Scientist: The target is HsaB, the reductase subunit of an actinomycete flavin-dependent monooxygenase: MIIDAGLDGRALREAFGQFPSGVVAVCAEVAGERIGIAASSFVPLSLDPPLVAVCIQNTSTTWPRLRRSPRIGISVLGEGHDQAVLSLAAKTGDRFAGLLTRTNDGGALFIDGAGLALDTSVQQEVPAGDHRIVVMGVREIHTQVGVAPIVFHRSSLRRLHQEPA

The starting binder is a nanobody: QLQLVETGGGLVKPGGSLRLSCVVSGFSVSDAIMAWVRQAPGKELEWVSSINGGLGKTYYEDSVKGRFTISTDNAKNTLYLQMSSLKPEDTAVYYCARFGGPLSFDDFEHWGQGTQVTVSS

Predicted complex (target, then binder):
Amino acid sequence: MIIDAGLDGRALREAFGQFPSGVVAVCAEVAGERIGIAASSFVPLSLDPPLVAVCIQNTSTTWPRLRRSPRIGISVLGEGHDQAVLSLAAKTGDRFAGLLTRTNDGGALFIDGAGLALDTSVQQEVPAGDHRIVVMGVREIHTQVGVAPIVFHRSSLRRLHQEPA
Amino acid sequence: QLQLVETGGGLVKPGGSLRLSCVVSGFSVSDAIMAWVRQAPGKELEWVSSINGGLGKTYYEDSVKGRFTISTDNAKNTLYLQMSSLKPEDTAVYYCARFGGPLSFDDFEHWGQGTQVTVSS
């Protein structure tokens, strides 16, 4: 069945949700305050130079605060981080309540237990409709083996299916 | 046609109870993370509670934990918020919401009229 919903935002959001994605936390500590957002638009971009990208809404009130940090931490969230995704996505309250975090000397903040943590710095911001594509240079990488990812799909957070051993 | 219709609000004394309902049309509550959000007069929208059928989990803002219970009736496609031990601080318009995804377009999207809860001694 072909749905002629037009190109309104609610219909587009429903349609875009058919694409499954991981979730990252994009975080820094600035002047003693932990600042972060969750994003499903993470892209490994380049190996040489090592680059990643995240798409951020032009209306984000959090991004201008994050952008003040010389370094920004990106944590690829695991299936045990469902609360972290929801807390970081909330517009009010303490976004980091109940979360264990670490901050490095450059201000990059990481969510404990993530399968991949990237210490980054912003290289470029490219306007793209109602978002900007933020291109970041990767400075350091830490991986943790055995962390199953959390998946965003069809307006929900899900686990990958576990294959029998 | 996507609809969220909230009901069940009212005036209640401190310590009282209410059950809010949200009848959903156009998508299944079991296929999405659903939430209750609230807005007190002159204040920003505040997340209250979420339910994720996919992970079998419920989530609560600290100030309501132990007092509020979120649930769904999938056969009626309805989201509930059972509120007990109500406090004056719980006074707000309560909205049913759907998780929009991280950094998509809205984190918790609401488009119903909401239902007023007033807790007054």

Where do they meet?

Colleague: Numbering each chain sequentially, without an antibody scheme, CDR1 and CDR2 meet the target's Ser155 to Arg159 stretch, and CDR2 also reaches the helix bearing Asp82 and Leu86. CDR3 covers the target's Arg13, Phe16, Ala38 to Ser40 and Phe152. All structures and binding effects here are model predictions, not experimental findings.

Scientist: What does the first trial, D31G+G101L, do?

Colleague: The binder's Asp31 in CDR1 only grazes target Arg154, Ser156 and Arg158, while Gly101 in CDR3 brushes target Arg13 and Phe152. Predicted binding is essentially unchanged, so the starting design stays. The new leucine packs against Phe152, with no evident net benefit.

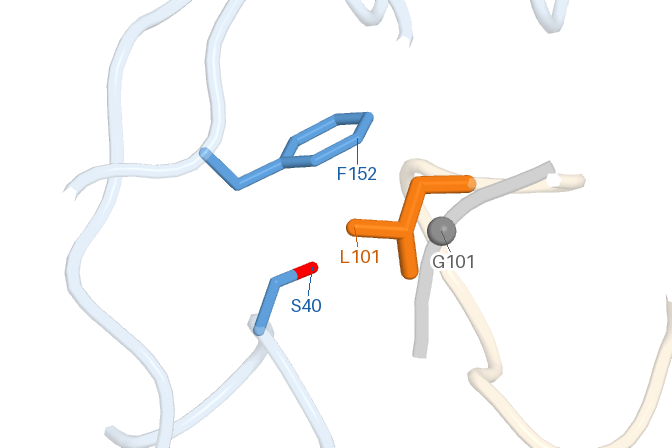
G101L is shown near target Ser40 and Phe152, with the old residue gray, the new orange and the target's blue. Here and below, any dashes link polar atoms that lie close in one sampled model; a bond that most other predictions lack is treated as absent in the text.

Scientist: And K57S, in CDR2?

Colleague: Lys57 forms a salt bridge with the target's Asp82. The calculation has no real preference, so lysine remains. Serine hardly reaches Asp82, suggesting that this bridge is dispensable.

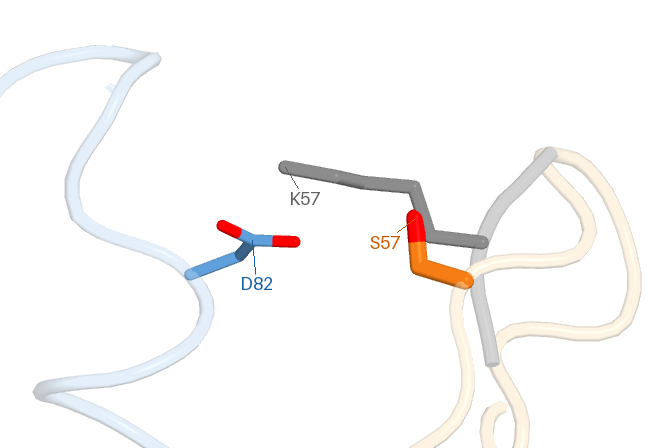
K57S is shown beside target Asp82.

Scientist: What about G54L+Y59H in the same loop?

Colleague: Gly54 skims the target's Ser156 and Leu157; Tyr59 hydrogen-bonds to its Asp82 and rests against Gln83 and Leu86. The result is about level, and neither substitution is kept. Leucine finds no steady partner, while histidine loses the hydrogen bond but retains the Gln83 and Leu86 packing, which may suffice.

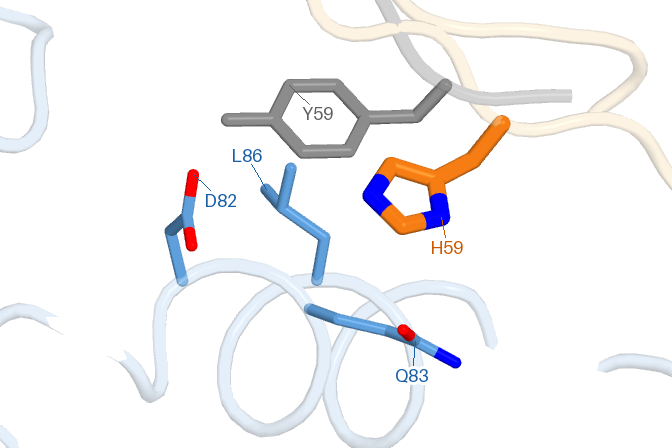
Y59H is shown with target Asp82, Gln83 and Leu86.

Scientist: How does Y59K+F99D fare?

Colleague: Tyr59 lies on that helix, and CDR3's Phe99 nestles against the target's Leu86, Phe152 and Leu157. The pair is strongly disfavored by the calculation and dropped. No reliable binding arrangement emerges. Burying charge among hydrophobic side chains is a plausible cause, though either substitution could be responsible.

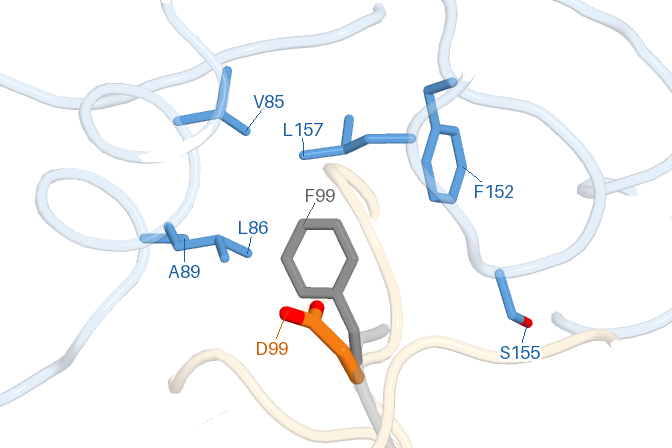
F99D is overlaid on the earlier pose, near target Leu86, Phe152 and Leu157.

Scientist: And F99Y alone?

Colleague: This adds a hydroxyl to the ring touching those three residues. Predicted binding holds steady, and phenylalanine stays. Tyrosine keeps only the Leu86 packing, but new CDR3 contacts elsewhere may compensate.

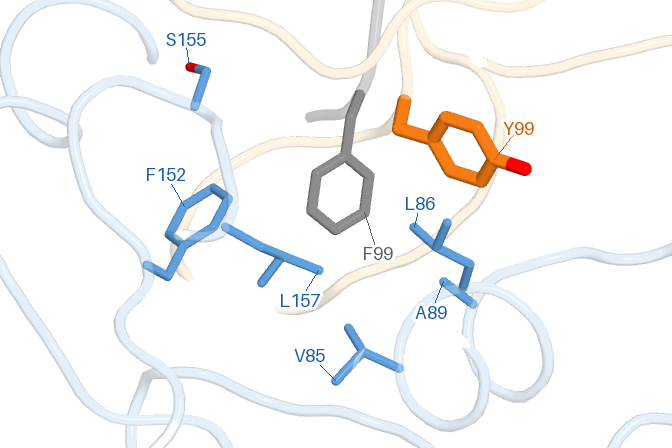
F99Y is shown among target Leu86, Phe152 and Leu157.

Scientist: What happens with D106W+D107Y, further along CDR3?

Colleague: Asp106 lightly touches the target's Arg13, Gln57 and Lys91, and Asp107 leans on its Ala89. There is no clear predicted gain or loss, so both aspartates remain. Tryptophan merely grazes Gln57 and tyrosine Ala89, so the added bulk seems to go unused.

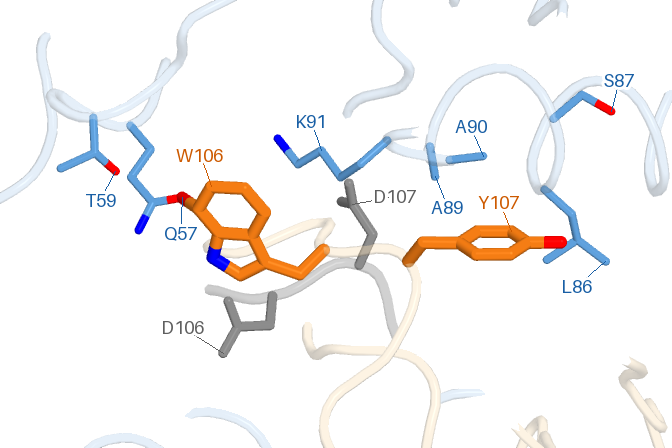
D106W+D107Y is shown near target Gln57, Ala89 and Lys91.

Scientist: What about A32P, in CDR1?

Colleague: Ala32 makes only glancing contact with the target's Arg154 to Ser156. Predicted binding is much stronger, making this the best design so far. Proline packs against target Ser155, and CDR3 gains contacts with target Ser155, Ala39 and Lys91. Proline restricts the backbone, so it may steady the neighboring Ile33 for its backbone hydrogen bond to Ser155.

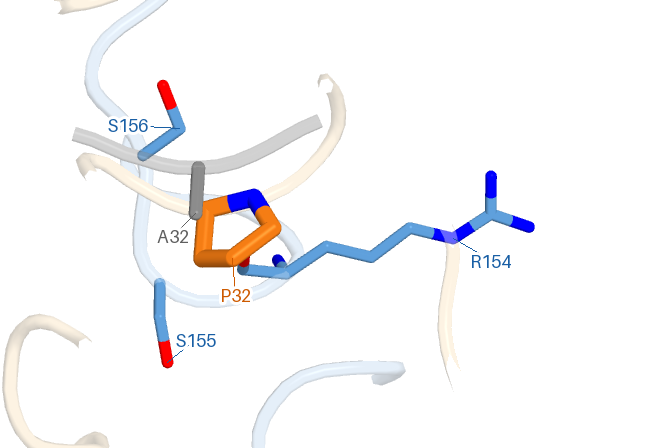
A32P is shown beside target Arg154, Ser155 and Ser156.

Scientist: With Pro32 in place, what does D31E+E109K do?

Colleague: Asp31 now forms a salt bridge with target Arg154, and CDR3's Glu109 forms one with target Arg13. The pair brings a predicted gain and is carried forward. Glu31 keeps the bridge and adds packing against Arg154, though it approaches the target's negative Glu14. Lys109 loses its bridge and sits near the target's positive Arg13 and Lys91. Glutamate's longer reach and rearranged CDR3 backbone bonds may outweigh those repulsions, but neither substitution can be credited alone.

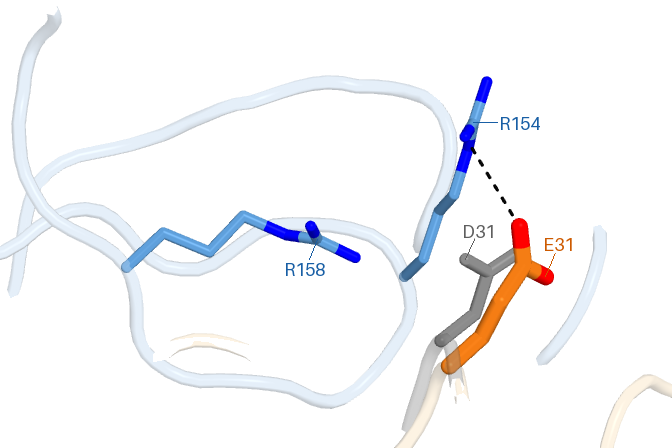
D31E is shown with target Arg154 and Arg158.

Scientist: And D107G?

Colleague: Asp107 now bonds to the backbone of target Ala89 and Lys91 and packs against Ala90 and Lys91. The calculation rates the designs about equally, so aspartate stays. Glycine preserves just the backbone bond to Ala89, suggesting that the side chain contributes little.

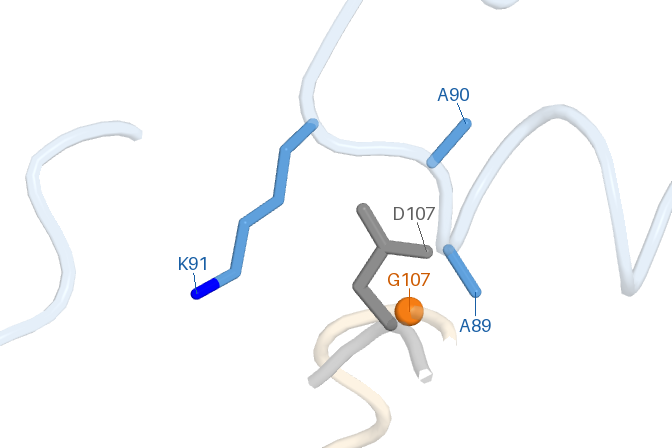
D107G is shown beside target Ala89, Ala90 and Lys91.

Scientist: What comes of E31L+I33Y?

Colleague: Glu31 pairs with the target's Arg154, while Ile33 bonds to its Ser155 backbone and lies against Ser156 and Leu157. The predicted loss is large, and both are discarded. The binder cannot be placed with confidence. Leucine cannot form the salt bridge and tyrosine may crowd the strand, but their effects are not separated.

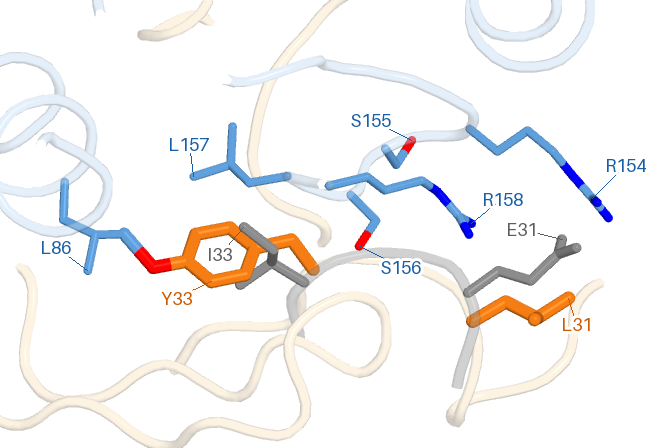
E31L+I33Y is shown near target Leu86 and Arg154 to Arg158.

Scientist: How about N52D+P102G?

Colleague: CDR2's Asn52 hydrogen-bonds to target Ser156 and the Leu157 backbone; CDR3's Pro102 sits against target Arg13, Phe16 and Phe152. This variant is inferior by the score and set aside. Aspartate loses the Ser156 bond, and glycine trades the packing for a backbone bond to target Ser40. Either loss, or a more flexible loop, could explain it.

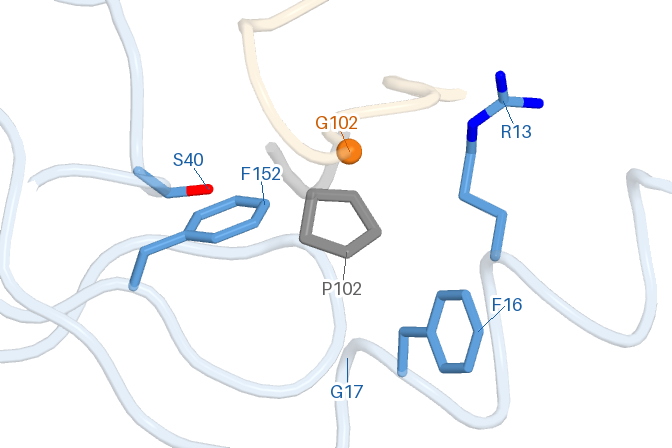
P102G is shown with target Arg13, Phe16, Ser40 and Phe152.

Scientist: And G54D+F105W?

Colleague: Gly54 has little contact, whereas CDR3's Phe105 is now surrounded by the target's Val23, Ala38 to Ser40, Val85 and Phe152. The pair is predicted to diminish binding and is not kept. Aspartate gains a salt bridge with target Arg158, but tryptophan lies elsewhere, against target Arg13 and Phe16. It may be too large for phenylalanine's pocket, although this trial does not isolate it.

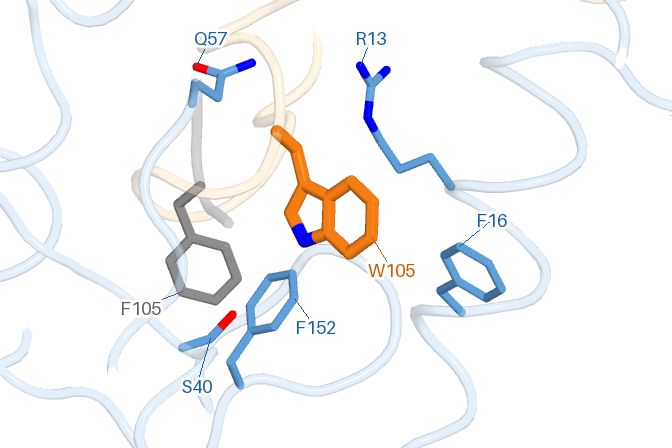
F105W is shown near target Arg13, Phe16 and Phe152, with the old binder overlaid on the new pose.

Scientist: What does P102F+D106E do?

Colleague: Pro102 touches target Arg13, Phe16 and Phe152, and Asp106 now has a salt bridge with target Lys91. The pair is favored by the calculation and joins the best design so far. Phenylalanine packs against target Arg13, Phe16 and His131, while glutamate hydrogen-bonds to target Gln57. The broader ring, the longer polar side chain or both may help.

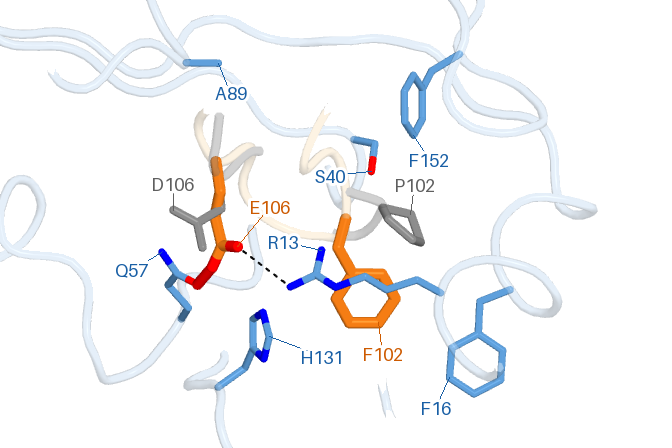
P102F+D106E is shown with target Arg13, Phe16, Gln57 and His131.

Scientist: What about D107G on this background?

Colleague: Asp107 still contacts the target's Ala89 to Lys91. Predicted binding scarcely moves, and aspartate is retained. The backbone bond to Ala89 again survives, which may be why glycine is tolerated.

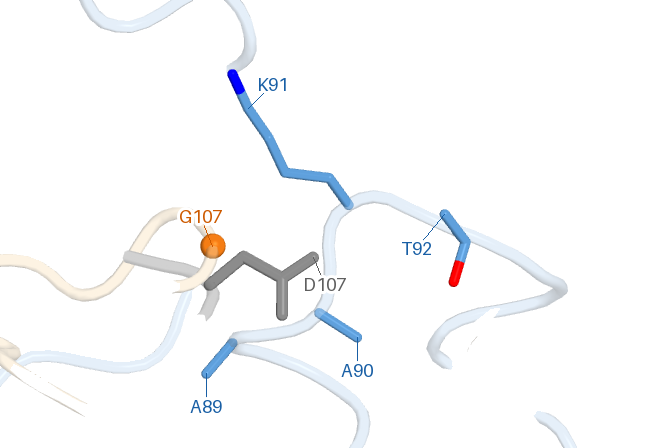
D107G is shown beside target Ala89 to Thr92.

Scientist: And G100A+L103V, in CDR3?

Colleague: Gly100's backbone bonds to target Arg13. Leu103 makes backbone bonds with target Ser40 and Ser41 and packs against the target's Cys55 and His131. Predicted binding is weaker, so neither is adopted. Both new residues keep those contacts, leaving no direct explanation. The binder's Glu106 does lose target Gln57, perhaps reflecting a shifted loop.

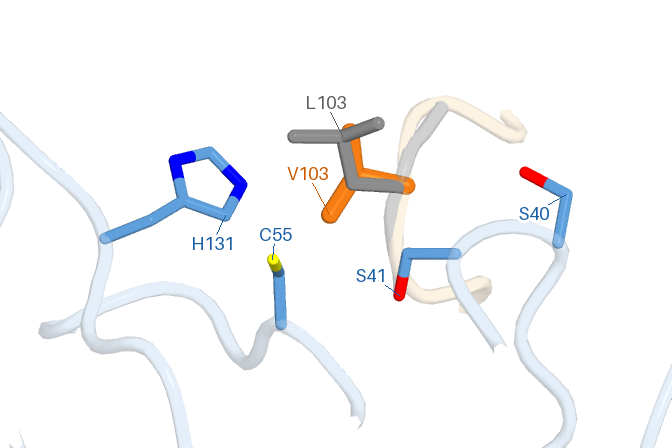
L103V is shown with target Ser40, Ser41, Cys55 and His131.

Scientist: Which design is best overall?

Colleague: The one carrying D31E+A32P+P102F+D106E+E109K, which is far superior to the start by the score and has a confidently predicted interface: QLQLVETGGGLVKPGGSLRLSCVVSGFSVSEPIMAWVRQAPGKELEWVSSINGGLGKTYYEDSVKGRFTISTDNAKNTLYLQMSSLKPEDTAVYYCARFGGFLSFEDFKHWGQGTQVTVSS

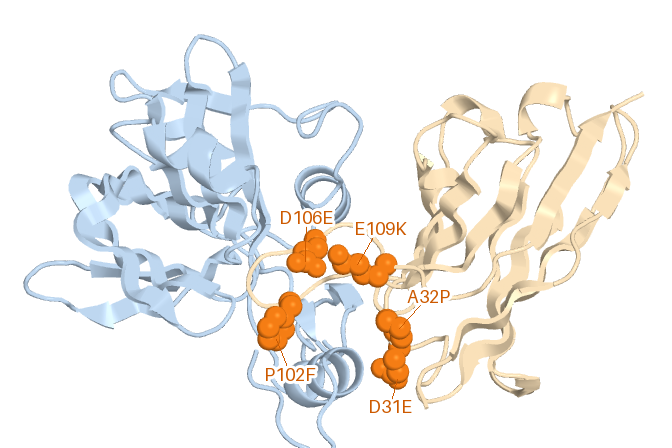
The final complex shows the target in pale blue, the binder in pale orange and the substituted side chains as orange spheres.

Scientist: So what does this target want from a binder?

Colleague: Along the target's Arg154 to Leu157, the predictions favor a rigid Pro32, the only substitution with an isolated gain, accompanied by an acidic residue at 31, an aliphatic Ile33 and a hydrogen-bonding Asn52. In CDR3 they favor aromatic rings at 99 and 102, Gly100 with Leu103, Phe105 in its hydrophobic pocket, and Glu106 reaching target Gln57. Binder positions 57 and 107 appear tolerant.

Judging from paired substitutions, the predictions argue against charge at 99, extra bulk at 33 or 105, losing the acid at 31, and smaller residues at 102 or 103. A new contact alone is no assurance of a predicted gain, so check that the existing packing and backbone bonds survive.